Q: What is the target?

A: A prophage protein from Eubacteriales, possibly just one domain of it.

Q: The target sequence is MSFLINGVAVTAPKTFQVDLVDLDSDTTQRNAAGVLMRDRLRQMRKLQCEWGPLTTVEISTILHAVDPTSMPVTYPDPYAGSDQTRTFYAGDRTAPAFNFNSGQWLGLKFDLIEI

The starting nanobody is QVQLQESGGGLVQAGGSLRLSCVASGRISEDSIMVWFRQAPGKERKFVAAIDWRSTNYAESVKGRFTISRDNAKNTVHLQMNSLKPEDTAVYYCHSVDIRRDLRYWGKGTQVTVSS

Structure prediction before any mutation:
Amino acid sequence: MSFLINGVAVTAPKTFQVDLVDLDSDTTQRNAAGVLMRDRLRQMRKLQCEWGPLTTVEISTILHAVDPTSMPVTYPDPYAGSDQTRTFYAGDRTAPAFNFNSGQWLGLKFDLIEI
Amino acid sequence: QVQLQESGGGLVQAGGSLRLSCVASGRISEDSIMVWFRQAPGKERKFVAAIDWRSTNYAESVKGRFTISRDNAKNTVHLQMNSLKPEDTAVYYCHSVDIRRDLRYWGKGTQVTVSS
Repeated sequence: MSFLINGVAVTAPKTFQVDLVDLDSDTTQRNAAGVLMRDRLRQMRKLQCEWGPLTTVEISTILHAVDPTSMPVTYPDPYAGSDQTRTFYAGDRTAPAFNFNSGQWLGLKFDLIEI
Repeated sequence: QVQLQESGGGLVQAGGSLRLSCVASGRISEDSIMVWFRQAPGKERKFVAAIDWRSTNYAESVKGRFTISRDNAKNTVHLQMNSLKPEDTAVYYCHSVDIRRDLRYWGKGTQVTVSS
């Protein structure tokens, strides 16, 4: 089981969820014989990622890995039953908070949305 | 609204080449991601290649053989497909992703058939 963002092994998320979204076309309609036709385009993945406390090096590694517009991500996929590599873009990052007492960053969270 | 139209598909022998084009009929944001997908019979659409304003990405199965390119002045995206294999046989779809407005558009597809 591995989690790689843009080929980089990052600190494992505290919470990791894989959503499956069916993406159907607007062409679902009846044909000339009256039969309902459903045109399934693909099943899209959305990865919800939330981290626990991170050192500055750890959080910087994650943020640099998602800096490209889109990137390959290797993740455990329960729908495929194995690790998968697919291409995603990152949604808005939750602004992480620094704890001066612990020296750690808290609250990093973002989604990875398949292109 | 944006409409995408693919062209350049056809029948080719293994080892051959094809060049696919995708022309947009509406305004595509310059920061949209343009993507090629393909769909073999009975399977879901699979990612092939993507291009944005900074970079390109390729599926591992096509790296070194396929090249995606973009001509913003002509609202056109190309997929140069070299060293074609029978497993590349599929309908190829152009896809546009506007990540800021969460808008996605699909073309109607063009058939590529690679015979052995």

Where is the site?

A: It spans the target's Asp67–Ser70 loop and neighboring strands, from Leu41–Met44 to Thr87, Tyr89 and the C-terminal Ile115. Numbering runs sequentially along each chain, with no antibody scheme. All structures and binding effects here are computed, not measured.

Q: The binder's Val97, in CDR3, has no steady target contact. What does V97I do?

A: It is predicted to boost binding and becomes the baseline. Ile97 packs against the target's Tyr89 and Ile115, its extra carbon probably filling a hydrophobic gap. The pose shifts, bringing the binder's Glu44 to target Arg42 and Gln43, and its Asp52 to Ser70.

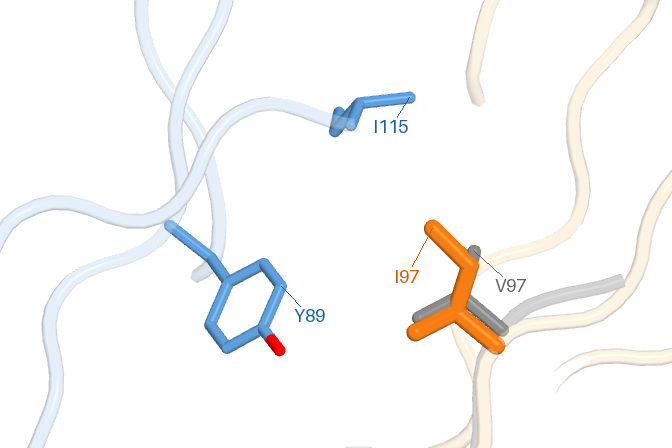
V97I beside target Tyr89 and Ile115, with the old side chain gray, the new orange and the target blue. Here and below, any dashes link polar atoms that lie close in one sampled model; a bond that most other predictions lack is treated as absent in the text.

Q: And R54L/R104Y? In CDR2, Arg54 forms a salt bridge with target Asp67. In CDR3, Arg104 lies against target Leu23 and Met44 and hydrogen-bonds to Glu114's backbone.

A: Predicted affinity is far lower, with no reliable pose. Leucine cannot keep the salt bridge, but either edit could be responsible.

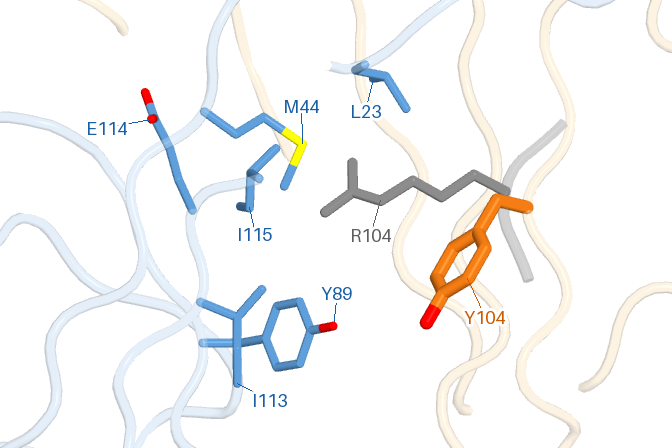
R104Y overlaid on the earlier pose, near target Leu23, Met44 and Glu114.

Q: What about W53T/D102E? The binder's Trp53 only grazes target Thr69, and its Asp102 grazes Tyr89.

A: The pair is predicted to be advantageous and joins the baseline. Neither new residue makes steady contact, but the binder's Ser55 gains a hydrogen bond to target Ser70's backbone. CDR2 may settle better, though neither edit can be credited alone.

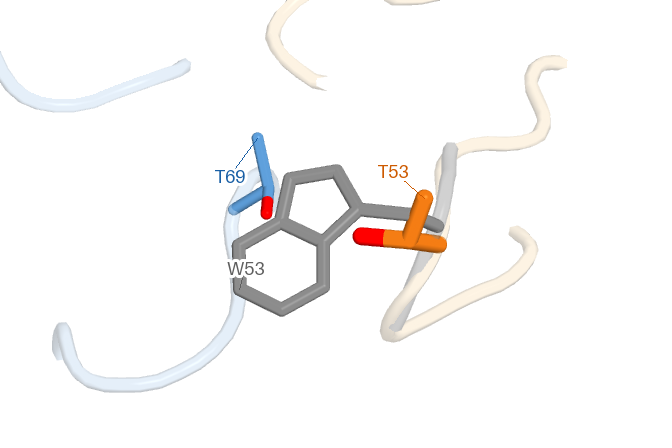
W53T beside target Thr69.

Q: N57Y/R104H replaces Arg104 along with Asn57, which hydrogen-bonds to target Ser70 and rests on Thr87. What happens?

A: This mutant is predicted to be severely damaging, and its placement is uncertain. Tyrosine may crowd the Ser70 region, or histidine may fall short of Glu114.

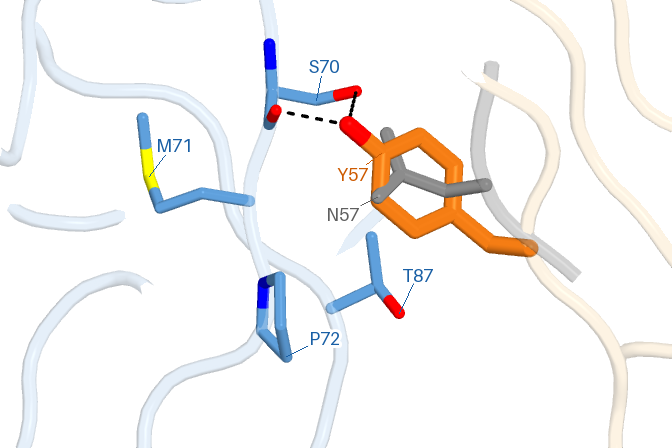
N57Y near target Ser70, Met71, Pro72 and Thr87.

Q: R54K/R104V changes both arginines, with Arg54 now engaging target Asp67's backbone as well as its charge. How does it fare?

A: Predicted affinity is lower. Lys54 keeps both interactions and touches target Pro68, whereas Val104 makes no steady contact. The binder's Arg45, Asp52 and Trp106 also lose contacts. That suggests position 104 is the costlier change.

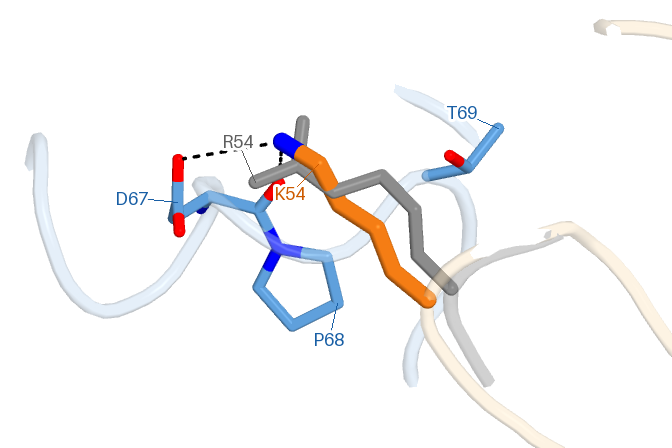
R54K beside target Asp67, Pro68 and Thr69.

Q: D31N/R54N alters Asp67's partner and the binder's Asp31, which has no steady contact. What follows?

A: It is predicted to be tolerated, scarcely differing from the baseline, which stays. Asn54 trades Asp67 for packing on target Pro68 and hydrogen bonds to Thr69, perhaps offsetting the loss. Asn31 brushes Thr69, while Asp52 loses its hydrogen bond there.

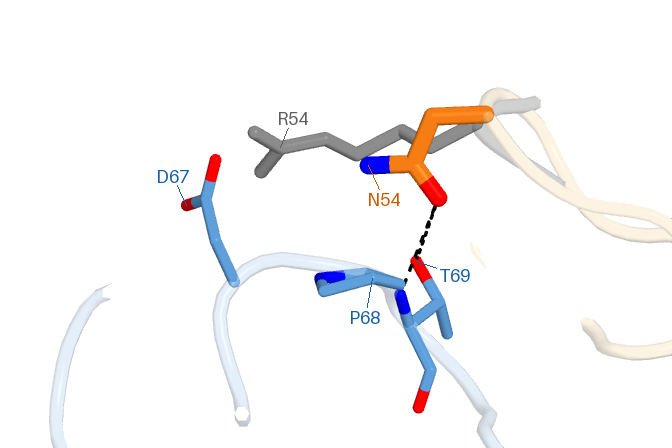
R54N beside target Asp67, Pro68 and Thr69.

Q: The binder's Ile99 sits against target Tyr89. What does I99F do?

A: It is predicted to diminish binding. Phe99 keeps Tyr89 and also reaches target Thr69, so the contacts don't explain the drop. The ring may simply fit less well.

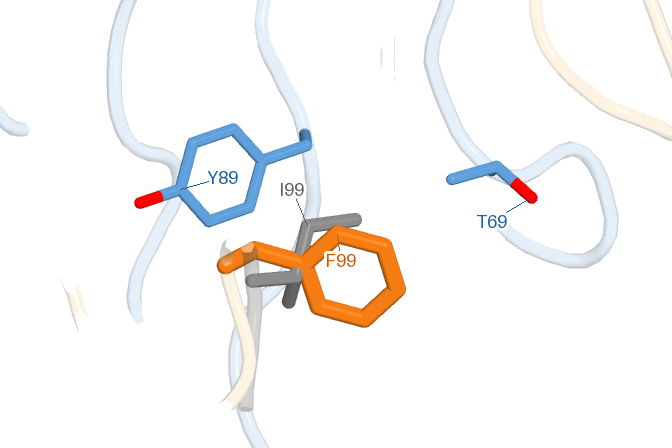
I99F with target Thr69 and Tyr89.

Q: And D52R/R100S? The binder's Asp52 hydrogen-bonds to target Thr69 and Ser70, while Arg100 has no steady partner.

A: Predicted affinity falls sharply. Arg52 only packs on Thr69, and Ser100 has no steady contact. The Arg54 salt bridge disappears, as do hydrogen bonds from Ser55 and Arg45. A long cation at 52 plausibly unsettles CDR2, though R100S may contribute.

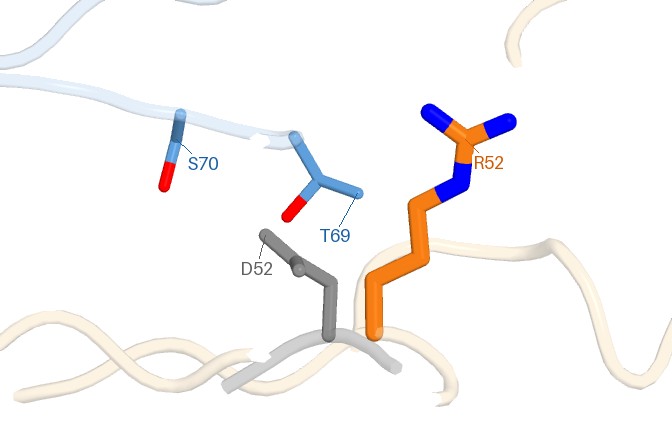
D52R beside target Thr69 and Ser70.

Q: R54P/N57Y replaces the binder's links to Asp67 and to Ser70 and Thr87. What is the result?

A: It is predicted to be highly damaging, and no dependable pose emerges. Both edits remove polar groups suited to the target loop, and proline may also distort CDR2.

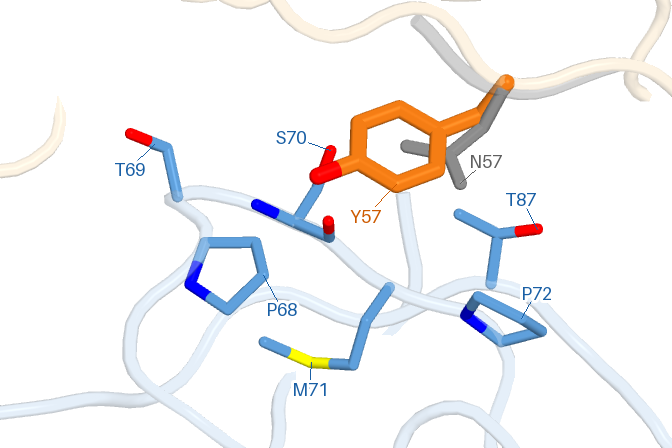
N57Y overlaid on the earlier pose, near target Ser70 and Thr87.

Q: What does R54N do alone, in place of Asp67's partner?

A: It is predicted to diminish binding greatly. Asn54 hydrogen-bonds to target Thr69, but the pose shifts, and the binder's Phe37 and Glu44 leave target Arg42. The salt bridge may help hold the orientation. D31N apparently compensated earlier, though the contacts don't show how.

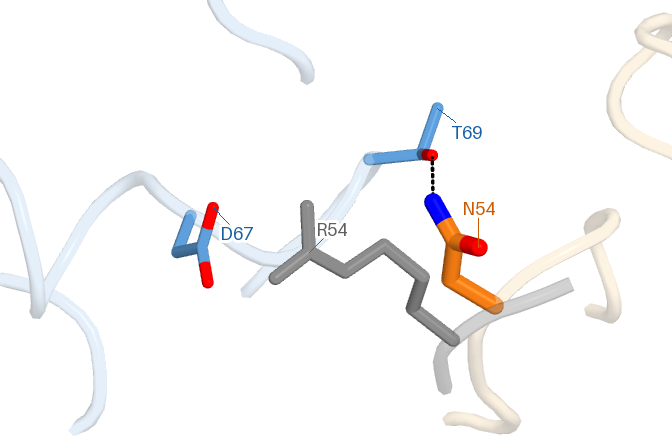
R54N with target Asp67 and Thr69.

Q: The binder's Ser55 hydrogen-bonds to target Ser70's backbone. How about S55P?

A: Predicted affinity is much lower, without a trustworthy pose. Proline has neither a hydroxyl nor a backbone NH to donate, and it may strain the turn.

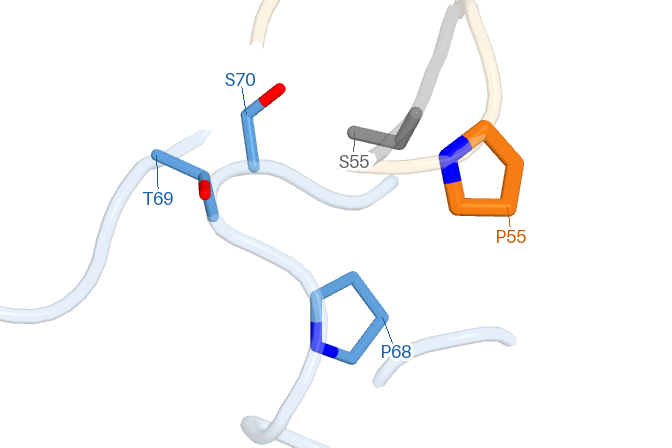
S55P overlaid on the earlier pose, near target Pro68, Thr69 and Ser70.

Q: R104W changes only the residue touching target Leu23, Met44 and Glu114. What happens?

A: It is predicted to be very damaging. Trp104 loses all three and merely skims target Tyr89, while Asp52's hydrogen bond to Thr69 goes. Arginine probably suits this spot by combining a flexible, greasy stem with a hydrogen-bonding tip.

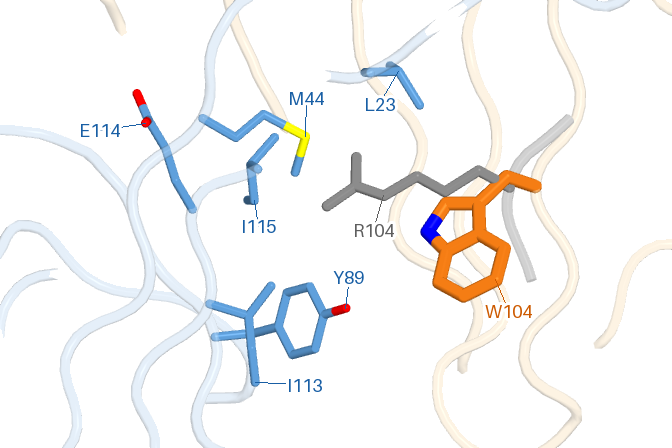
R104W near target Leu23, Met44, Tyr89 and Glu114.

Q: And D52N/R104K, at the residues bonding to Thr69 and Ser70 and to Glu114?

A: Predicted affinity drops steeply, and the pose is unresolved. Lysine may be no substitute for arginine's guanidinium group, but the accompanying D52N prevents a firm conclusion.

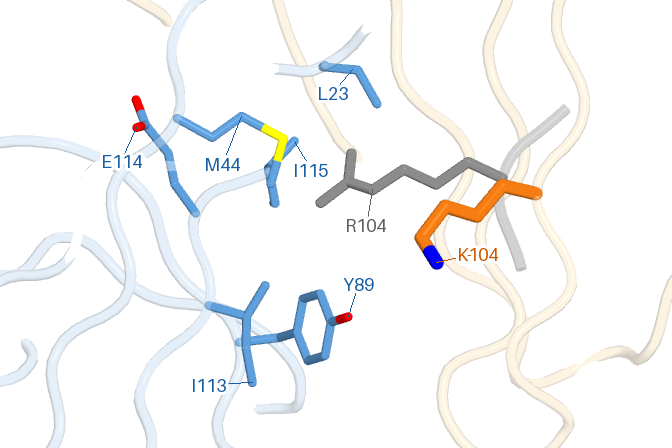
R104K overlaid on the earlier pose, near target Leu23, Met44 and Glu114.

Q: D52E lengthens the acid that meets target Thr69 and Ser70. How does it fare?

A: It is predicted to diminish binding. Glu52 still hydrogen-bonds to both residues, now reaching their backbones. With the charge unchanged, the extra length is the likely cost.

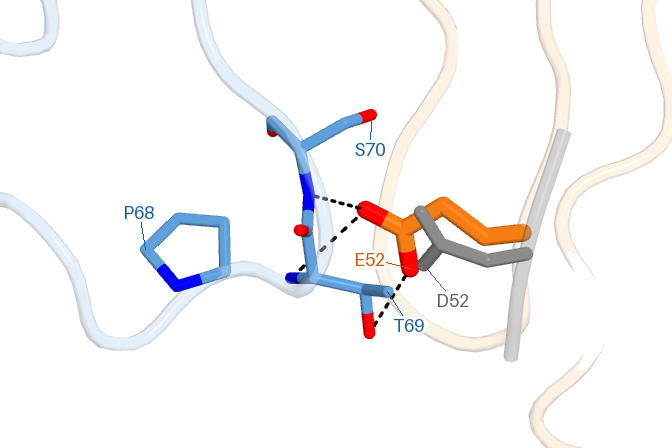
D52E beside target Pro68, Thr69 and Ser70.

Q: S32T/D52S edits that same acid and the binder's Ser32, which has no steady contact. What follows?

A: Predicted affinity is higher, and this becomes the baseline. Ser52 keeps a hydrogen bond and packing with target Thr69. At target Ser70, the binder's Ser55 gains a bond, while Asn57 loses its bond to the backbone. A small hydroxyl may fit this loop better, although Thr32, still without steady contact, could help indirectly.

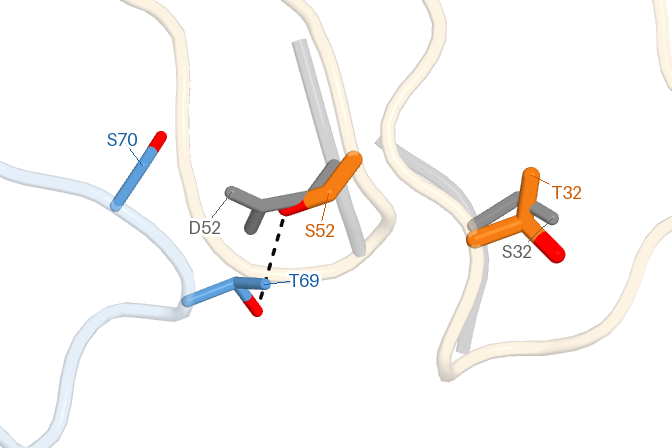
D52S and S32T with target Thr69 and Ser70.

Q: The binder's Ile33, in CDR1, nestles against target Thr69, Tyr89 and Ile115. What does I33T do?

A: It is predicted to be strongly damaging, leaving no credible pose. Smaller, polar threonine probably cannot fill this largely hydrophobic junction.

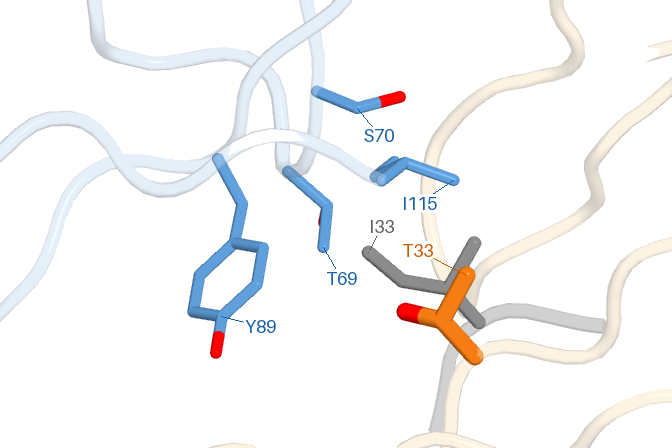
I33T near target Thr69, Ser70, Tyr89 and Ile115.

Q: Which design is best overall?

A: The one carrying S32T/D52S/W53T/V97I/D102E, with a confidently modelled interface and far higher predicted affinity than the start.

Its sequence is QVQLQESGGGLVQAGGSLRLSCVASGRISEDTIMVWFRQAPGKERKFVAAISTRSTNYAESVKGRFTISRDNAKNTVHLQMNSLKPEDTAVYYCHSIDIRRELRYWGKGTQVTVSS

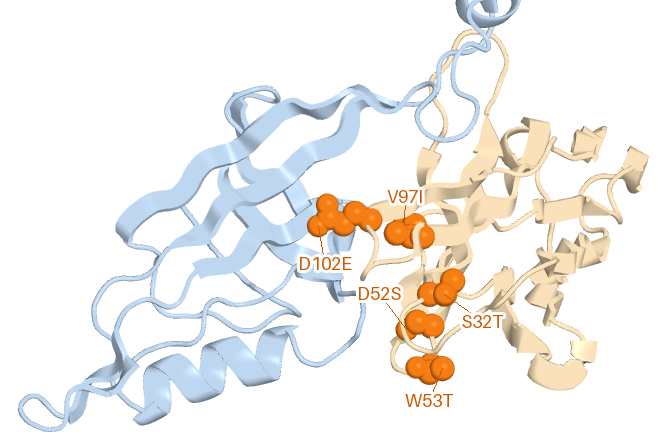
The final complex, with the target pale blue, the binder pale orange and the changed side chains as orange spheres.

Q: What does this target want from a binder?

A: The predictions favor isoleucines at binder positions 33, 97 and 99, covering target Tyr89 and Ile115. Val35, Phe37 and Phe47 extend that hydrophobic face, while Glu44, Arg45 and Trp106 meet the target's Leu41–Gln43 stretch.

At target Thr69 and Ser70, they favor small hydrogen-bonding side chains, namely Ser52, Ser55 and Asn57, with a positive residue at 54 for Asp67. Arg104 is worth keeping against Leu23, Met44 and Glu114, since every mutant replacing it has lower predicted affinity, though only tryptophan appears alone.

They disfavor long side chains at 52, proline at 55, threonine at 33 and phenylalanine at 99. Tyrosine at 57 also looks risky, although it appears only alongside other edits.